The target was the flagellar protein FliT from Jeotgalibaca.

Target sequence: MDERIIRIKEMQKMTANWDGSAAQAQEVISHLKPLVVYLSTMEAVPYSPEEALLLQAIITKQQEMIAVLKVAKAEVATEMRAMNKKEALVKNYLYPRKQPTFVNHHL

Starting nanobody, numbered sequentially along its chain: QVQLVESGGGLVQAGGSLRLSCAASGISIFFNVVAWYRQDPGKQRALVARISPLGSTDYDDSVKGRFTISRDNAKNTVHLQMNSLKPEDTAVYYCNAENELLDEEYWGQGTQVTVSS

In silico complex, binder last:
Amino acid sequence: MDERIIRIKEMQKMTANWDGSAAQAQEVISHLKPLVVYLSTMEAVPYSPEEALLLQAIITKQQEMIAVLKVAKAEVATEMRAMNKKEALVKNYLYPRKQPTFVNHHL
Amino acid sequence: QVQLVESGGGLVQAGGSLRLSCAASGISIFFNVVAWYRQDPGKQRALVARISPLGSTDYDDSVKGRFTISRDNAKNTVHLQMNSLKPEDTAVYYCNAENELLDEEYWGQGTQVTVSS
């Protein structure tokens, strides 16, 4: 089907032009989703050898982009936990409790 | 309407073989991770075998070397070749298809496999 191969080629071009960054991966994935829905909702029709090769390249890049996004999301979560600890330490320093605290954590 | 239809189950003697098929309609499974799960009465479904869109496979230790998962994207089907069957392989087997990009998951209705002594 002429429209199908055209869309597959557009998908391959988008994924091939990915710069490797998480920001662009998120952008590329947002454009891929409608095309994947389009292809996934079609009745099962065999892909040509050309279509299959292009789709394999697209899937490889999609997996790489999802992996990069997962790492970036984990790094953001780690940074947020570290910022929350710094905020708590600054708050305690600026607004200390009046009673002394005796700390013995190694019994 | 998306459907996964399992077939190929039945009764077989220990040491025998069965080939399960999962035929998809209403979607192309080309982008899906497809898996076979088993369910024993009163238990949760447990992963048996999984195949990625690019053909990478993963198996439960209890079936390694005996079961083989394969995909035929042209026919929109996935197969589980079950060799050297044992009575403990008796269960209902379910096909599962997951699209990680779209966060979509589909299940079949299951097919009974019964292995007699």
């Amino acid at each position: 089907m002429d429209e199908r191969i055209i869309r597959i080629k557009e998908m391959q071009k988008m994924t091939a032009n990915w710069d490797g960054s998480a920001a662009q991966a998120q952008e590329v994935i947002s454009h891929l989703k409608p095309l994947v829905v389009y292809l996934s909702t079609m009745e099962a029709v065999p892909y040509s050898p050309e279509e299959a090769l292009l789709l394999q390249a697209i899937i490889t890049k999609q997996q790489e982009m999802i992996a990069v996004l997962k790492v970036a999301k984990a790094e953001v979560a780690t940074e947020m936990r570290a910022m929350n600890k710094k905020e708590a330490l600054v708050k305690n320093y600026l607004y200390p409790r009046k009673q002394p605290t005796f700390v013995n954590h190694h019994l | 309407q998306v459907q996964l239809v399992e077939s190929g189950g039945g009764l077989v003697q220990a040491g025998g073989s069965l080939r399960l098929s999962c035929a998809a309609s209403g979607i192309s499974i080309f982008f899906n991770v497809v898996a076979w799960y088993r369910q024993d009465p009163g238990k949760q479904r447990a992963l048996v075998a999984r195949i990625s869109p690019l053909g990478s496979t993963d198996y439960d230790d209890s079936v390694k070397g005996r079961f083989t998962i394969s995909r035929d994207n042209a026919k929109n089907t996935v197969h589980l070749q079950m060799n050297s069957l044992k009575p403990e392989d008796t269960a209902v087997y379910y096909c599962n298809a997951e699209n990680e990009l779209l966060d979509e998951e589909y299940w079949g209705q299951g097919t009974q496999v019964t292995v007699s002594s």

All structures and binding effects described here were computed rather than measured.

## Asp103Glu

Benchmarked against the starting nanobody, the Asp103Glu candidate ranked higher for predicted binding and became the incumbent. The swap lengthened an acidic CDR3 side chain by one methylene. Neither residue made steady contact with the target, so the contacts did not explain the gain.

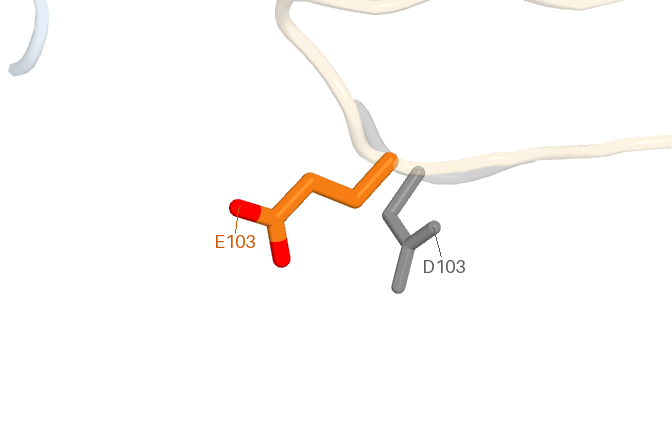
Asp103Glu, with the old side chain gray and the new one orange; target residues, blue in other close-ups, are too distant to be drawn. Dashes in these pictures mark polar contacts in a single prediction; only those that persist from model to model count as bonds in the text.

## Leu101Ser

For the Leu101Ser candidate, predicted affinity declined sharply. Leu101, in CDR3, had nestled among the target's helical residues Ile29, Leu32, Lys33, Val36 and Gln62. With serine, the complex could not be modelled reliably. A small polar side chain probably left this largely nonpolar patch uncovered.

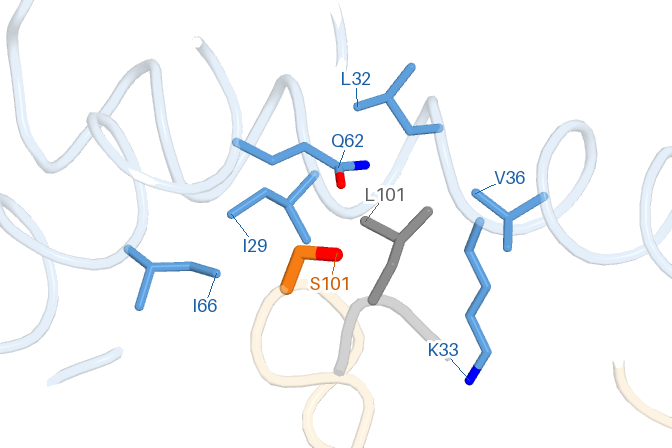
Leu101Ser beside target residues Ile29, Leu32, Lys33, Val36, Gln62 and Ile66.

## Thr57Ile

Predicted affinity following Thr57Ile turned out essentially unchanged, and the incumbent stayed. This CDR2 position had no lasting target contact with either side chain, so the added hydrophobic surface apparently found no partner. Elsewhere, the binder's Ser28 lost its backbone hydrogen bond and packing with target Ser40, at no evident net cost.

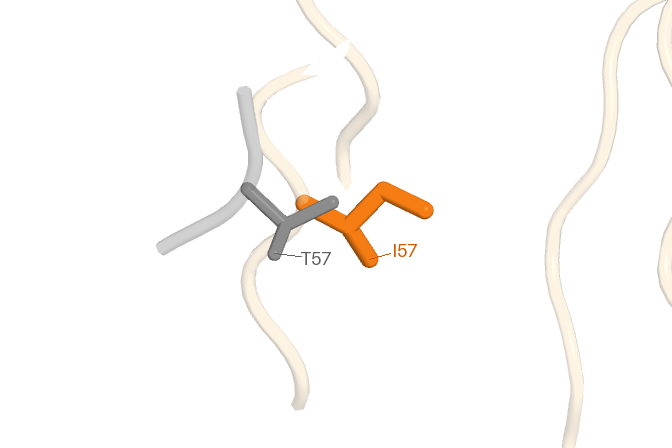
Thr57Ile, with no target residue near enough to be drawn.

## Leu101His

Against the incumbent, Leu101His ranked far lower for predicted binding. The leucine's fit around target Ile29, Leu32 and Val36 gave way to an uncertain placement of the binder. Histidine offered bulk, but its flat, polar ring was presumably a poor substitute for a branched hydrocarbon.

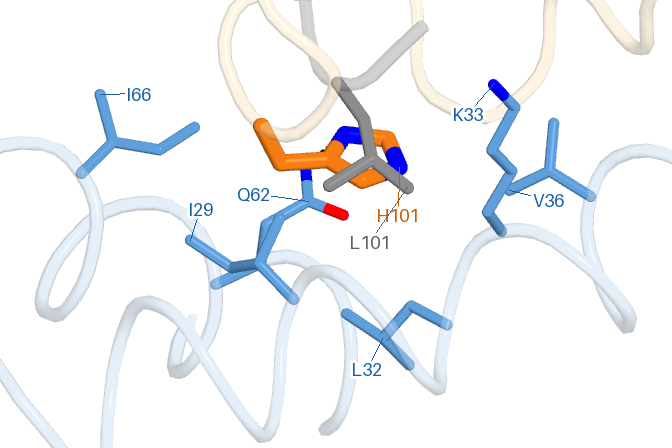
Leu101His beside target residues Ile29, Leu32, Lys33, Val36, Gln62 and Ile66.

## Phe30Tyr

For Phe30Tyr, modelled affinity improved, and the candidate became the incumbent, retaining Glu103. Both rings at this CDR1 position lay against target Tyr47, Leu55 and Ile59. Tyrosine preserved the aromatic packing and added a hydroxyl, which may have suited a partly exposed site, although no new hydrogen bond appeared to account for the gain.

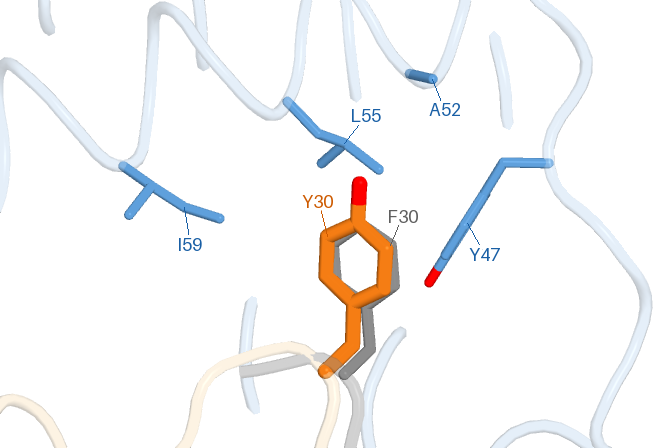
Phe30Tyr beside target residues Tyr47, Ala52, Leu55 and Ile59.

## Pro53Met

Computed affinity following Pro53Met came out lower. Pro53, in CDR2, had rested against target Ile59. Methionine kept that contact and reached target Gln63, but the binder shifted and its Ser28 no longer packed against target Ser40. The compact, rigid proline may have seated the loop better, outweighing the extra reach.

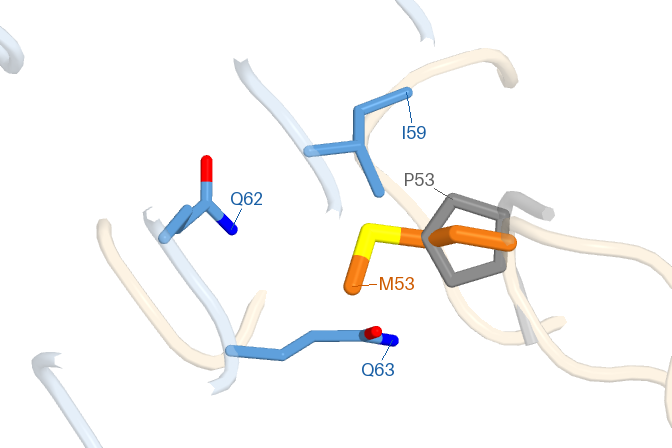
Pro53Met beside target residues Ile59, Gln62 and Gln63.

## Tyr30Val

Compared with the incumbent, Tyr30Val ranked far lower for predicted binding. Valine still touched target Tyr47 but gave up Leu55 and Ile59. The binder's Phe31 picked up target Met11, while its Glu100 lost target Ile66. Valine seemed too short to span the surface that an aromatic ring had covered.

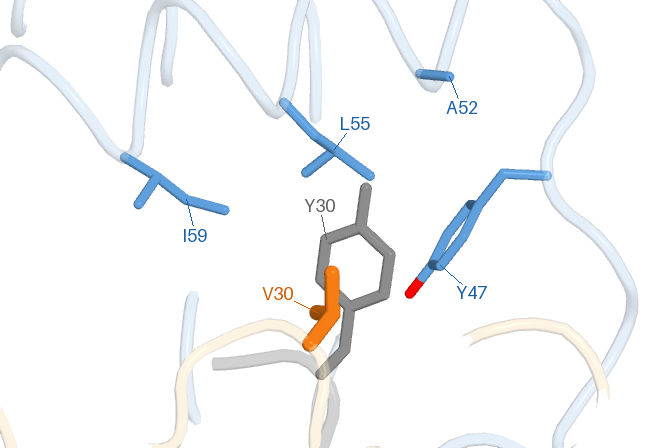
Tyr30Val beside target residues Tyr47, Ala52, Leu55 and Ile59.

## Leu101Ile

For Leu101Ile, expected affinity declined. Isoleucine retained target Leu32, Lys33, Val36 and Gln62 but missed Ile29. Other contacts rearranged: the binder's Phe31 traded target Leu39 for Ile58, and its Leu54 gained target Gln63. Binder Ser28 lost its packing against target Ser40 and exchanged their backbone-to-backbone hydrogen bond for a different one.

Hydrophobic character probably made isoleucine less costly than serine or histidine. Yet it branches closer to the backbone than leucine, and the decline suggested that shape mattered too.

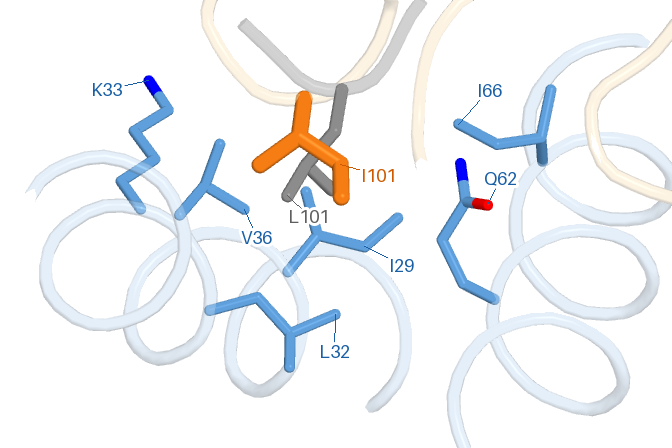
Leu101Ile beside target residues Ile29, Leu32, Lys33, Val36, Gln62 and Ile66.

## Leu101Asn

Predicted affinity following Leu101Asn turned out much lower, and no dependable binding geometry emerged. Asparagine roughly shares leucine's outline but ends in a polar amide. Burying that group against target Ile29, Leu32 and Val36 would likely have cost it its hydrogen bonds to water with little in return.

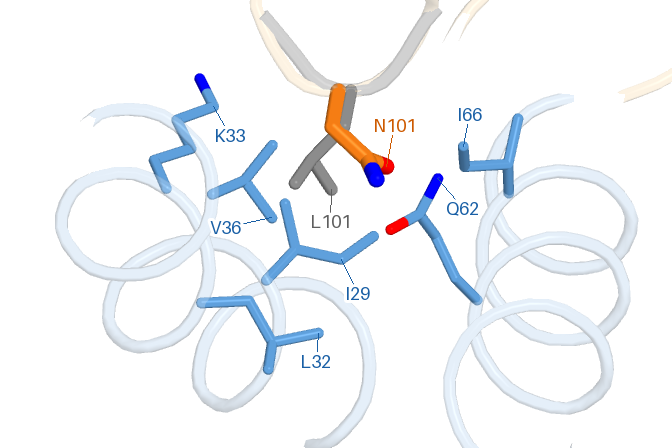
Leu101Asn, laid onto the earlier design's pose, beside target residues Ile29, Leu32, Lys33, Val36, Gln62 and Ile66.

## Ile27Glu

Benchmarked against the incumbent, Ile27Glu ranked far higher for predicted binding and was carried forward with Tyr30 and Glu103. In CDR1, Ile27 had only grazed target Ser40, whereas glutamate settled against target Thr41. A hydrophilic side chain plausibly suited this polar stretch better than a poorly buried hydrocarbon. No salt bridge appeared, however, and the contact change only partly explained so large a gain.

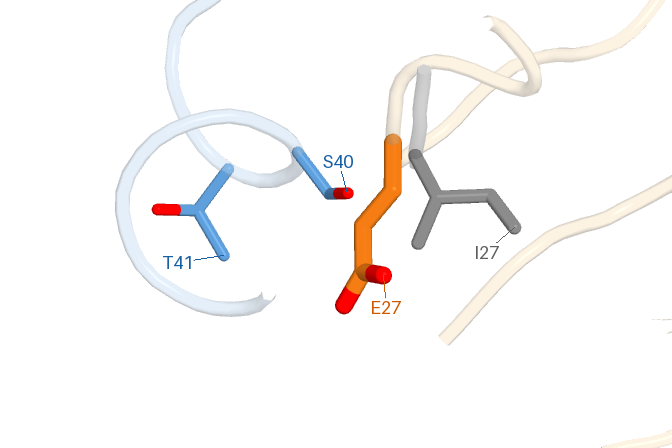
Ile27Glu beside target residues Ser40 and Thr41.

## Asn32Phe

For Asn32Phe, modelled affinity fell. Neither side chain at this CDR1 position engaged the target steadily, so the contacts offered no explanation. The bulky ring may have disturbed the loop that presented the binder's Tyr30 and Phe31.

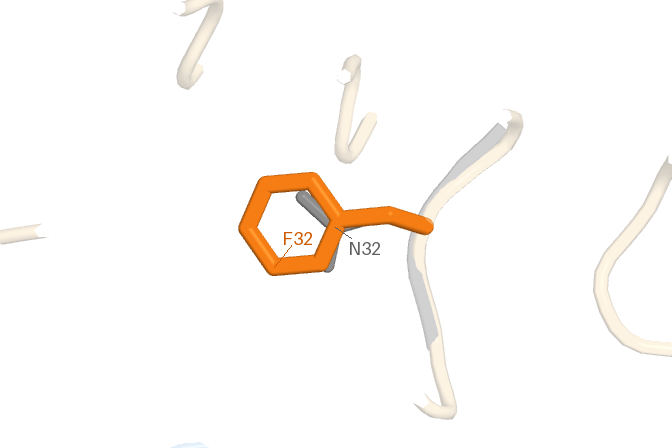
Asn32Phe, with no target residue within drawing range.

## Ser28Asp

Computed affinity following Ser28Asp was lower. Both versions of this CDR1 residue lay against target Ser40 and made a backbone-to-backbone hydrogen bond with it. The unchanged contacts left the decline unexplained, though a charge held so near the target, and next to the binder's Glu27, may have been unfavorable.

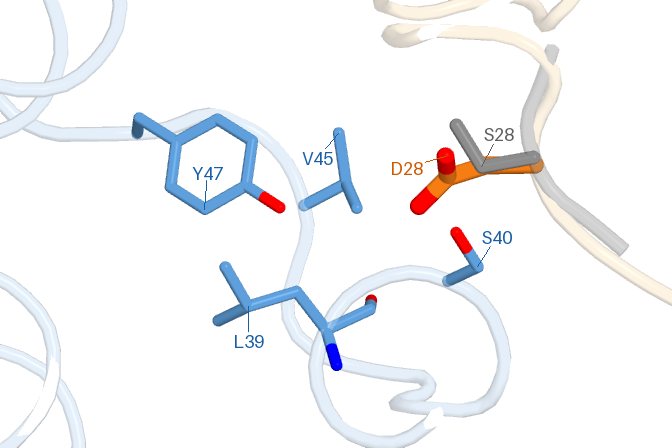
Ser28Asp beside target residues Leu39, Ser40, Val45 and Tyr47.

## Tyr30Phe

Set against the incumbent, Tyr30Phe ranked far lower for predicted binding. In the incumbent, which now carried Glu27, Tyr30 touched target Tyr47 and Leu55. Phenylalanine kept both and added Ile59, so lost packing could not explain the drop. The reversal confirmed the modelled preference for the hydroxyl without revealing its role.

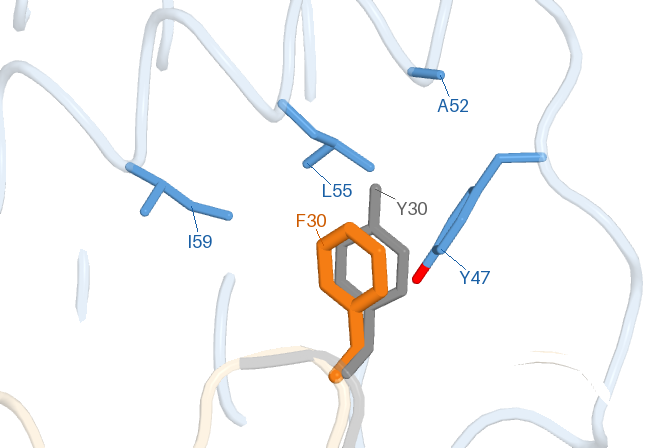
Tyr30Phe beside target residues Tyr47, Ala52, Leu55 and Ile59.

## Phe31Leu

For Phe31Leu, predicted affinity declined steeply. Phe31, in CDR1, had bridged the target's helical residues Val36, Leu39, Leu55 and Ile59, and with leucine the binder could not be placed with confidence. Since leucine is also hydrophobic, the size and flat face of the ring were probably what this site required.

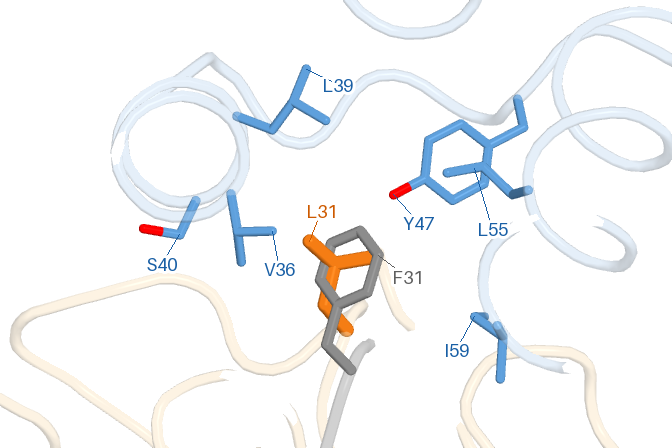
Phe31Leu beside target residues Val36, Leu39, Ser40, Tyr47, Leu55 and Ile59.

## Tyr30Arg

Expected affinity following Tyr30Arg turned out far lower. Tyrosine's contacts with target Tyr47 and Leu55 gave way to an unreliable model of the complex. Arginine had ample length, but a flexible, charged chain apparently could not replace a ring on this mostly nonpolar surface.

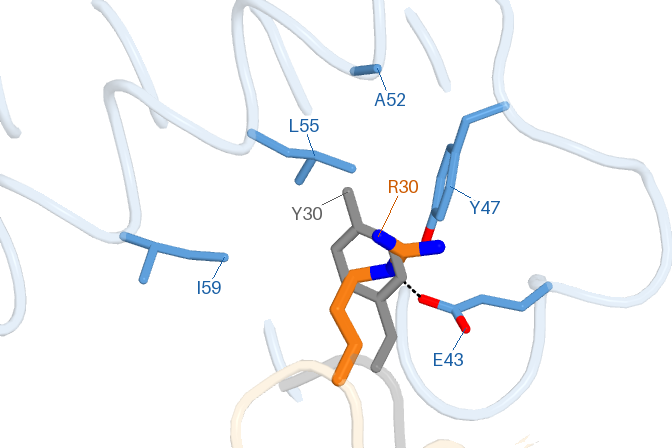
Tyr30Arg beside target residues Glu43, Tyr47, Ala52, Leu55 and Ile59.

## Leu102Tyr

Relative to the incumbent, Leu102Tyr ranked far lower for predicted binding. Leu102, in CDR3, had covered target Lys33, Val36 and Val37. Tyrosine kept Lys33 but left both valines for Ile29, and the binder shifted.

Salt bridges formed from binder Glu27 to target Lys33 and from binder Glu103 to target Lys73, and binder Phe31 reached target Gln62. Meanwhile, the binder's Glu27, Ser28 and Leu101 lost, respectively, the contact with target Thr41, the backbone hydrogen bond to Ser40 and the contact with Leu32. The larger ring seemed to have pushed the binder out of register, a cost the new charge pairs did not repay.

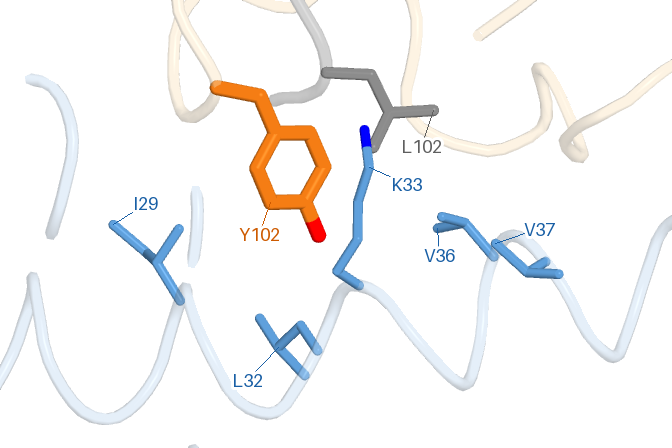
Leu102Tyr beside target residues Ile29, Leu32, Lys33, Val36 and Val37.

## What the target favored

The best design carried Ile27Glu/Phe30Tyr/Asp103Glu. It ranked far above the starting nanobody for predicted binding, with a confidently modelled interface.

Final sequence: QVQLVESGGGLVQAGGSLRLSCAASGESIYFNVVAWYRQDPGKQRALVARISPLGSTDYDDSVKGRFTISRDNAKNTVHLQMNSLKPEDTAVYYCNAENELLEEEYWGQGTQVTVSS

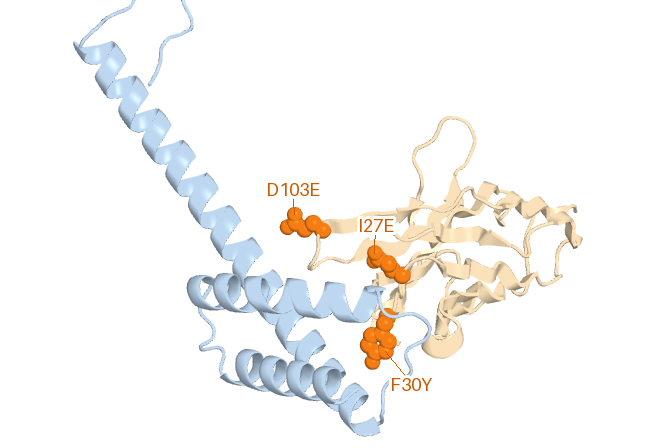
The final complex, with the target pale blue, the binder pale orange and the side chains that differ from the start as orange spheres.

The predictions favored a nonpolar core built from CDR1 and CDR3. The binder's position 31 called for phenylalanine across target Val36, Leu39, Leu55 and Ile59, and position 30 for tyrosine against target Tyr47 and Leu55. Leucine suited both position 101, against target Ile29, Leu32 and Val36, and position 102, over target Val36 and Val37.

Around that core, they favored Glu27 beside target Thr41, a small neutral Ser28 at target Ser40, and a compact Pro53 against target Ile59. Glutamate was preferred at binder position 103 despite having no steady partner. Binder Leu54, against target Gln56 and Ile59, and binder Glu100, salt-bridged to target Lys70, also formed part of the interface but were never varied.

The predictions disfavored polar side chains or altered branching at binder position 101, smaller or charged replacements for the CDR1 rings, and removal of the Tyr30 hydroxyl. They also weighed against aspartate at 28 and added bulk at 32, 53 or 102, even where that bulk brought new contacts.